# Reading a minibinder's interface with a HEPN domain

The surface this binder covers is built from helices and neighbouring loops, with hydrophobic side chains set among polar and charged ones. It belongs to a SAV-6107-like HEPN domain-containing protein from Pseudomonadota.

The target sequence, possibly one domain of that protein: MQSPRESLLNLQKIGKLKAEPPDKGEFDGLVRSAKRKLPDAENTTLSPDSRFVLAYDAAHSLALAALRWHGFRSENRYIVFQVLAHTLSLPTAKWRFLDNCHQKRNVALYDGDYSEDEQLIEALIAAAKELQAAVEALGPIAP

The starting minibinder, 84 residues long: SERLAGIIAVYLEKRRILKELKADLAESKRQYKEYKNEPGLHALAKEEIVGFKFEIEEVKYYKAKLERMMPKQALRDIEEALNS

Predicted complex (target, then binder):
């Protein structure tokens, strides 16, 4: 099987990713954004919709940070999540869960109190925390 | 009326996303055939096919939920507008 780096380079070769040198300020900003949002997502006095948005945005920022740490960029959210298997070695089920949450949230705005599923919000927060730990484990961004 | 307009907007977004994902899937299928003799690229193209098929089914599911939230006449009017 390909190394994670080889897979990312091949994705660039076929036009799914763009190469862009890592930028410490941008990376730190994405990580800090998630670090601020996750405690707020855990605050059960906030509305379920607010908590969902905070947790999801944290996960998305961390997925972007992982890609930027490796020196790549994509404007396609689906690609950004799909490549978590390569950027952070995460199982397929993790990014599928994140994509499902996004699709479900858009519909839940009109489906009544569907987004009140506390279990879903807690699972999303847990997934975002896993991404946070994995991004931190990457170490300092290359000079 | 505002609620219905919001449902229609999200429905149209799901239609747009589905069209884009189907195009992405078609390209990954083309690459899968093109790179049959390059094991790294071939395996990656297959991985993308599986991923895009999953995403397409997820979008289809939520698109269908939105269809059930609309009066049937609203859905027919959308279909007519898109075909004109």
């Amino acid at each position: 099987m390909q190394s994670p780096r080889e897979s990312l380079l091949n994705l660039q070769k076929i036009g799914k990713l763009k190469a862009e040198p890592p930028d410490k300020g941008e990376f730190d900003g994405l990580v800090r954004s998630a670090k601020r949002k996750l405690p707020d997502a855990e605050n059960t006095t906030l509305s379920p919709d607010s908590r969902f948005v905070l947790a999801y945005d944290a996960a998305h920022s961390l997925a972007l940070a992982a890609l930027r740490w490796h020196g790549f960029r994509s404007e396609n959210r689906y690609i950004v999540f799909q490549v978590l298997a390569h950027t952070l070695s995460l199982p397929t089920a993790k990014w599928r869960f994140l994509d499902n949450c996004h699709q479900k949230r858009n519909v839940a705005l009109y489906d009544g109190d569907y987004s009140e599923d506390e279990q879903l919000i807690e699972a999303l927060i847990a997934a975002a925390k896993e991404l946070q730990a994995a991004v931190e484990a990457l170490g300092p961004i290359a000079p | 009326s505002e609620r219905l307009a919001g449902i229609i907007a999200v429905y149209l977004e799901k239609r747009r996303i589905l069209k884009e994902l189907k195009a992405d899937l078609a390209e990954s299928k083309r690459q899968y055939k093109e790179y049959k003799n390059e094991p790294g690229l071939h395996a990656l193209a297959k991985e993308e096919i599986v991923g895009f098929k999953f995403e397409i089914e997820e979008v289809k599911y939520y698109k269908a939920k939105l269809e059930r939230m609309m009066p049937k006449q609203a859905l027919r009017d959308i279909e007519e507008a898109l075909n004109s």

Every structure and binding outcome here is computed, and nothing is measured. Each mutant is made from the best binder so far, called the reference, and compared with it.

## E58V

Binder Glu58 sits in helix 2, its contacts unknown because the starting design has no reliable pose. True or false: E58V would cost the binder some of its binding.

False; it gains predicted binding and becomes the reference. Val58 rests against target Asn100 and Gln103. Removing a negative charge near target Asp99 may help.

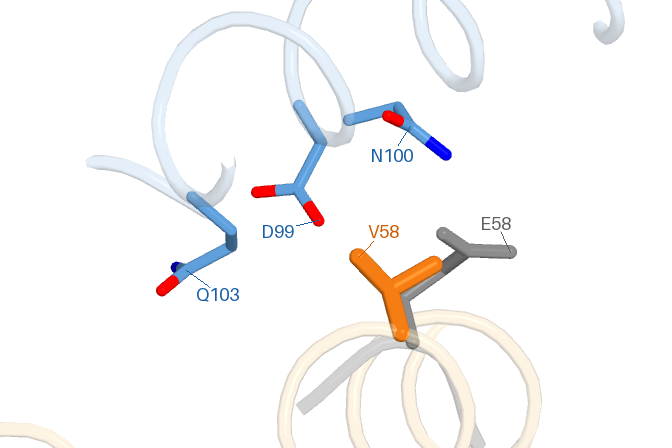
E58V near target Asp99, Asn100 and Gln103, with the old side chain gray, the new one orange and target residues blue. Dashes in these pictures mark polar contacts in a single prediction; the text goes by what most predictions agree on, which may be fewer bonds.

## E38D

Binder Glu38 lies in a loop and makes no lasting contact with the target. Would E38D tighten or loosen the grip?

Neither, likely, by prediction. Asp38 also finds no steady partner, so shortening this acid probably matters little. The reference stays.

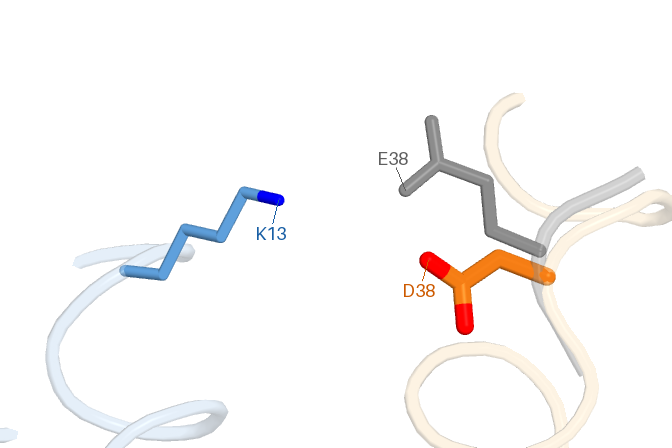
E38D, shown with target Lys13.

## L44F

Binder Leu44, in helix 2, nestles against target Gln2, Ser7, Asn10 and Leu11. Does L44F weaken or strengthen binding?

It weakens predicted binding, and leucine stays. The mutant cannot be placed reliably, suggesting that a broad, rigid ring fits poorly where leucine sits.

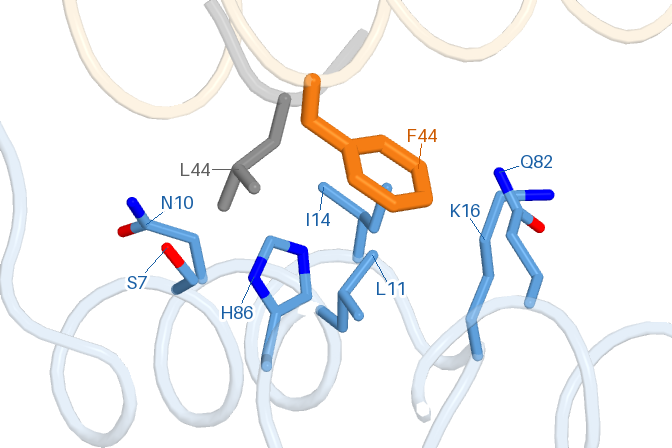
L44F among target Ser7, Asn10, Leu11 and Ile14.

## G51W

Binder Gly51, in helix 2, only grazes target Gln82 and Trp95. We need a binder at least as good as the reference. Does G51W clear that bar?

No, it is predicted to fall short. Trp51 lies against target Tyr78, Gln82 and Trp95, but binder Asp24 and Ser28 lose their hydrogen bonds to target Asn76 and Lys16, and binder Gln31 stops packing against target Ile14. The bulky ring may prop helix 1 away from the surface.

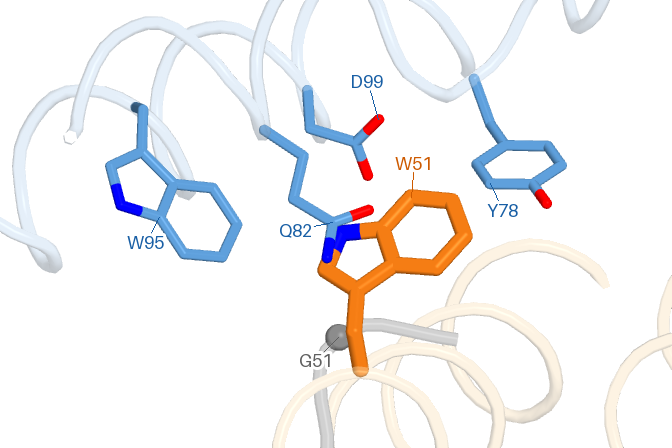
G51W with target Tyr78, Gln82, Trp95 and Asp99.

## I7G

Binder Ile7, in helix 1, leans on target Tyr110. Can you work out how I7G affects recognition of the target?

Predicted recognition suffers badly, and no dependable pose remains. Glycine removes the hydrophobic side chain that meets the ring and also tends to destabilise helices. Either effect could be responsible.

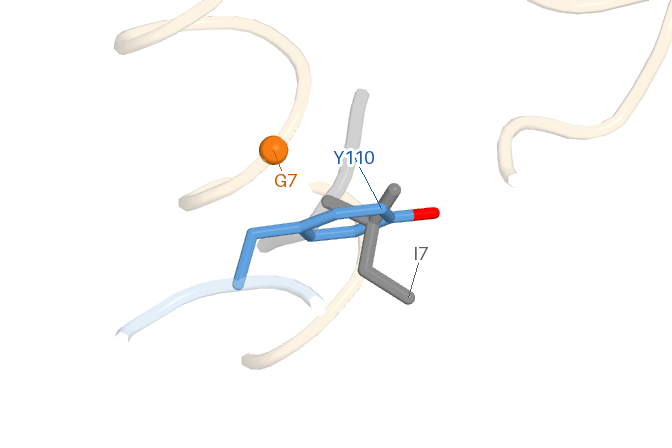
I7G beside target Tyr110.

## L44I

Return to binder Leu44 and its target partners Gln2, Ser7, Asn10 and Leu11. True or false: L44I would cost some binding.

False; modelled binding improves, and L44I is carried forward. Ile44 keeps those partners except Gln2. Binder Glu48 now reaches target Leu11, while binder Glu55 loses its hydrogen bond to target Gln82. Isoleucine is leucine's size but branches nearer the backbone, so shape probably makes the difference.

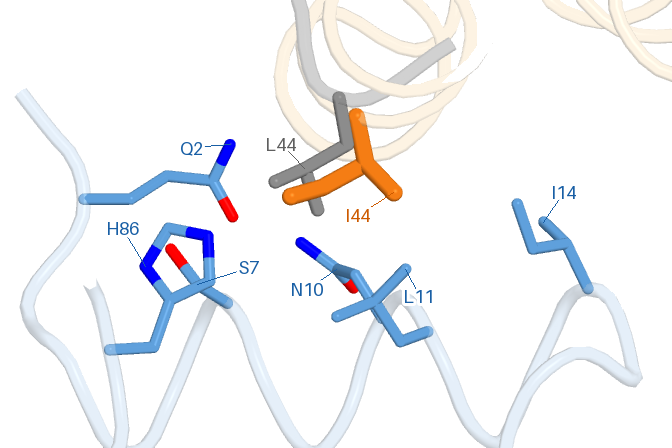
L44I among target Gln2, Ser7, Asn10 and Leu11.

## K14E

Binder Lys14, in helix 1, hydrogen-bonds to the backbone and side chain of target Gln103. Would K14E tighten or loosen the grip?

Loosen it greatly, the prediction says, leaving no trustworthy pose. Lysine can donate a hydrogen bond to a carbonyl oxygen and charged glutamate cannot, which likely explains the loss.

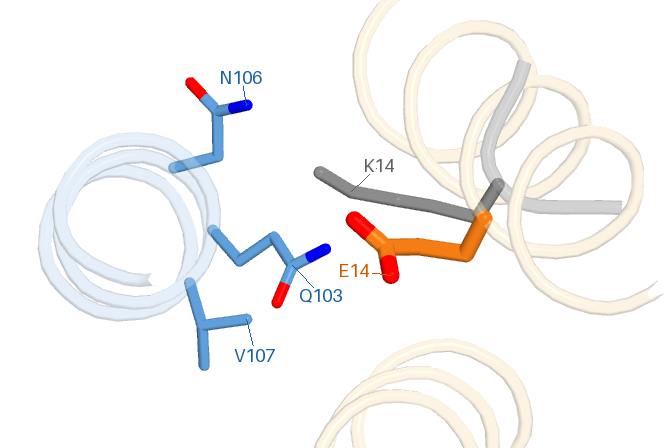
K14E with target Gln103, Asn106 and Val107.

## F52M

Binder Phe52, in helix 2, merely brushes target Lys16, Ile79 and Gln82. Does F52M weaken or strengthen binding?

It strengthens computed binding and joins the reference. Met52 settles against target Tyr78. Binder Ile44 replaces binder Leu41 against target Ile14, binder Glu55 hydrogen-bonds to target Gln103, and binder Tyr62 packs against target Asn100, although binder Ser28 loses its bond to target Lys16. Flexible methionine may let helix 2 seat better than a stiff ring does.

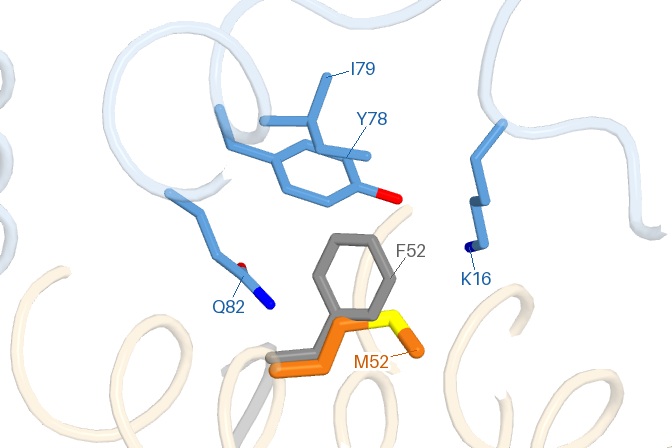
F52M among target Lys16, Tyr78, Ile79 and Gln82.

## V10N

Binder Val10, in helix 1, rests on target Asn106. Is the V10N mutant at least as good as the reference?

No, its predicted binding falls far short, and its pose is uncertain. A polar target residue need not want a polar partner: valine probably supplies a compact nonpolar surface that asparagine lacks.

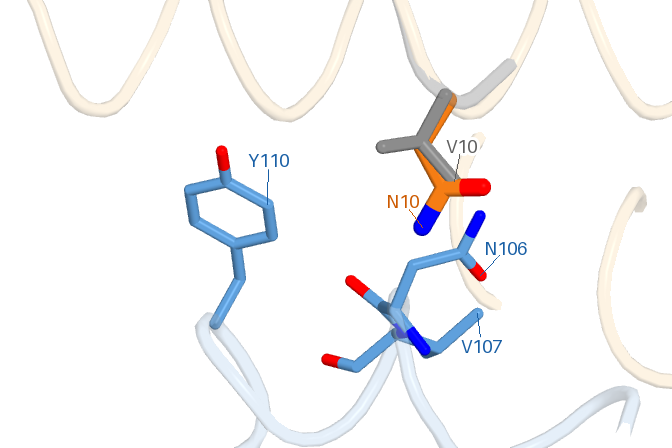
V10N with target Asn106, Val107 and Tyr110.

## Q31V and Y62N

Binder Gln31, in helix 1, touches target Ile14 and hydrogen-bonds to its backbone. Binder Tyr62, in helix 2, hydrogen-bonds to target Asn100 and spreads over it and target Gln103, Lys104 and Val107. What might Q31V with Y62N do to recognition?

Modelled recognition suffers severely, with no convincing pose. Valine's side chain cannot hydrogen-bond, and asparagine cannot cover tyrosine's footprint. Either loss, or both, could be to blame.

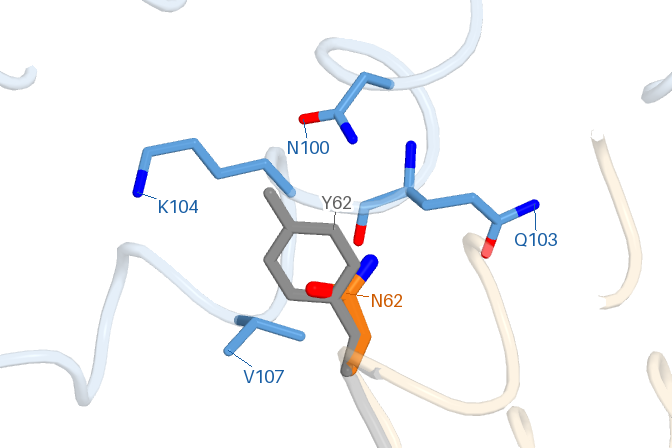
Y62N with target Asn100, Gln103, Lys104 and Val107.

## G6N and L21F

In helix 1, binder Gly6 skims target Tyr110, and binder Leu21 lies against target Tyr78. True or false: G6N with L21F would cost some binding.

True, predicted binding is lost. Asn6 and binder Val10 now press on target Tyr110, Phe21 keeps target Tyr78, and binder Lys65 reaches target Val107. However, binder Arg3 stops packing against Tyr110, and binder Lys14 and Glu55 lose hydrogen bonds to target Asn106 and Gln103, respectively. Added bulk may disturb the fit, though neither mutation can be singled out.

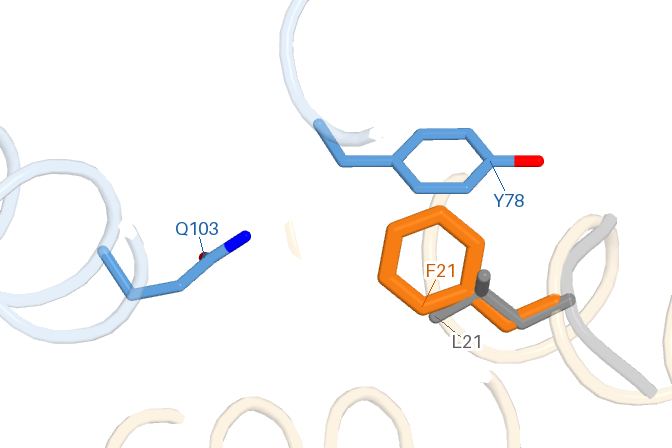
L21F with target Tyr78 and Gln103.

## E13H

Binder Glu13, in helix 1, has no consistent target partner. Would E13H tighten or loosen the grip?

Probably neither; the computed grip is about the same, and glutamate stays. His13 just reaches target Asn106, apparently too lightly to matter.

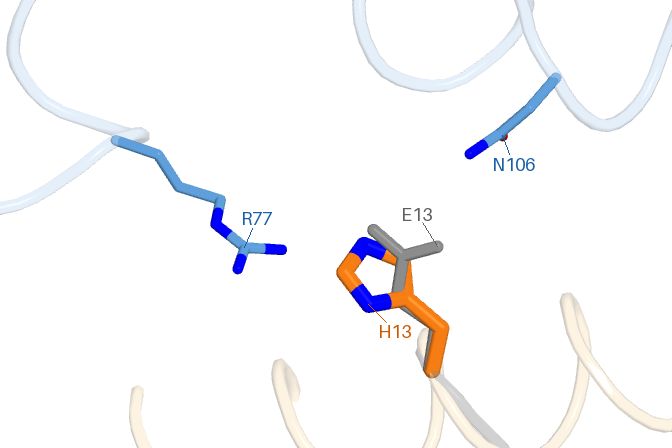
E13H with target Arg77 and Asn106.

## L21V and G40Y

Binder Leu21 contacts target Tyr78, while the backbone of binder Gly40, in helix 2, hydrogen-bonds to target Gln2. Does L21V with G40Y weaken or strengthen binding?

It sharply weakens predicted binding, and the pose becomes unreliable. Valine may be too short to reach Tyr78, or tyrosine may crowd the target's N-terminal region. This pair cannot separate the possibilities.

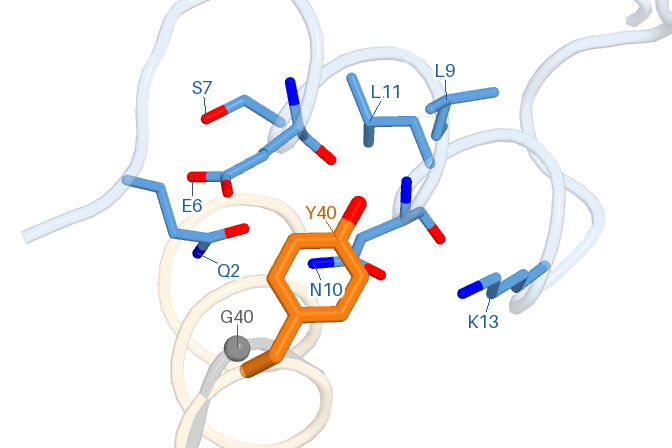
G40Y with target Gln2, Glu6, Ser7 and Asn10.

## I44F

Binder Ile44 now fits against target Ser7, Asn10, Leu11 and Ile14. With the reference as our bar, does I44F clear it?

No, it is predicted to fall far short. The pose shifts, putting Phe44 against target Leu11, Ile79, Gln82 and Val83. New contacts form, including binder Glu47 on target Trp95, but binder Arg3 and Ile7 lose their hold on target Tyr110. As with L44F, the ring seems too large for the original site.

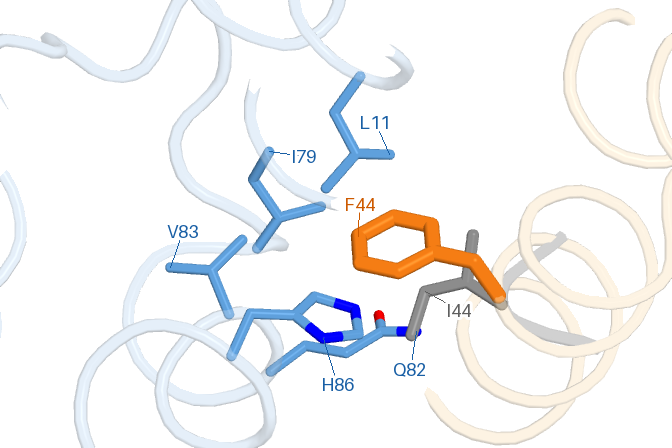
I44F with target Leu11, Ile79, Gln82, Val83 and His86.

## V10Y

Binder Val10 still rests on target Asn106. How do you suppose V10Y affects recognition?

Predicted recognition suffers. Tyr10 spans target Asn106 and Tyr110, and binder Gly51 and Lys65 gain contacts. Yet binder Lys14 loses its hydrogen bonds to target Asn106 and the Gln103 backbone, and binder Leu21 leaves target Tyr78. Together with V10N, this suggests that the position needs something both small and nonpolar.

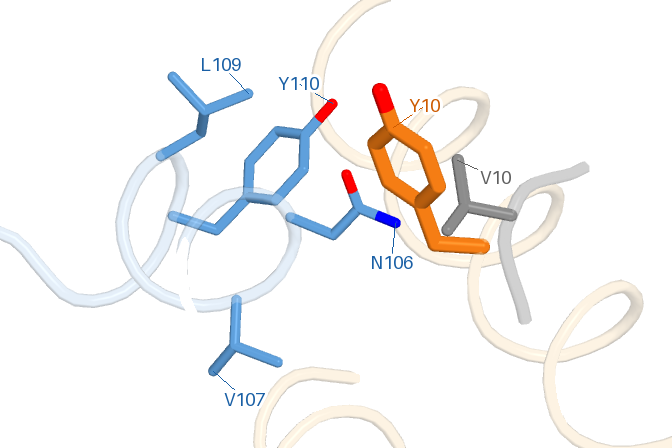
V10Y with target Asn106, Val107, Leu109 and Tyr110.

## E48L and E55N

In helix 2, binder Glu48 touches target Leu11 and Lys16. Binder Glu55 rests on target Tyr78 and hydrogen-bonds to target Gln103, but lies close to the like charge of target Asp99. True or false: E48L with E55N would cost some binding.

False; predicted binding rises, and both mutations are kept. Leu48 contacts target Leu11, Ile14 and Lys16, and Asn55 hydrogen-bonds to target Asp99. Binder Glu20 gains a hydrogen bond to target Tyr78, as does the backbone of binder Glu47 to target Gln82. Better hydrophobic packing and relief of repulsion are both plausible, but neither is tested alone.

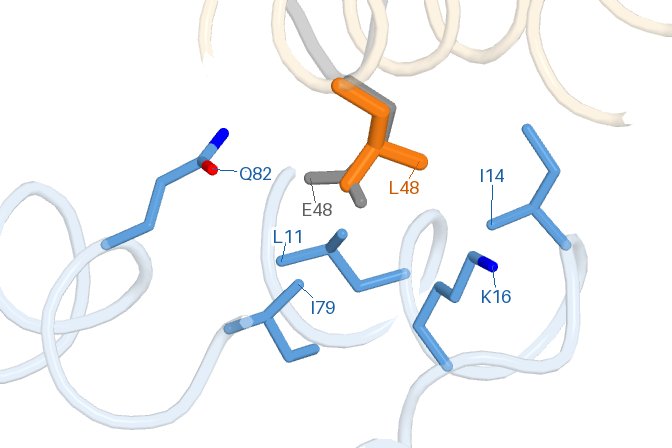
E48L among target Leu11, Ile14, Lys16, Ile79 and Gln82.

## What this target wants

The best design carries E58V, L44I, F52M, E48L and E55N. Its interface is confidently modelled, and its predicted binding is far better than the start's.

Its sequence: SERLAGIIAVYLEKRRILKELKADLAESKRQYKEYKNEPGLHAIAKELIVGMKFNIEVVKYYKAKLERMMPKQALRDIEEALNS

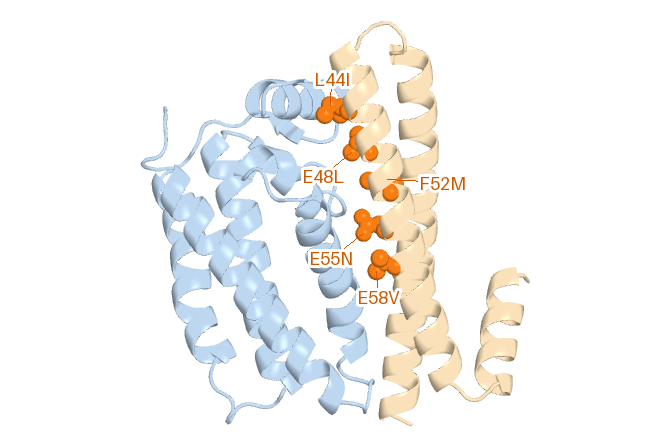
The whole final complex, with the target pale blue, the binder pale orange and side chains that differ from the start as orange spheres.

On binder helix 1, the predictions favor hydrophobic Ile7 against target Tyr110, compact Val10 against target Asn106, and a hydrogen-bond donor, Lys14, facing target Gln103.

On helix 2, they favor aliphatic side chains at positions 44 and 48 over target Leu11 and Ile14, and flexible Met52 against target Tyr78. Near target Asp99 and Asn100, they prefer the binder's neutral Asn55 and Val58 to glutamates. The evidence for positions 48 and 55 comes only from paired mutations, as does the case for keeping binder Leu21, Gln31, Gly40 and Tyr62. Binder positions 13 and 38 tolerate the substitutions tried.

The predictions argue against stripping position 7 of its side chain, making position 10 polar, reversing the charge at 14, or placing aromatic rings at 10, 44 or 51. A larger side chain can make new contacts locally while costing established ones elsewhere, so judge each mutation across the whole interface.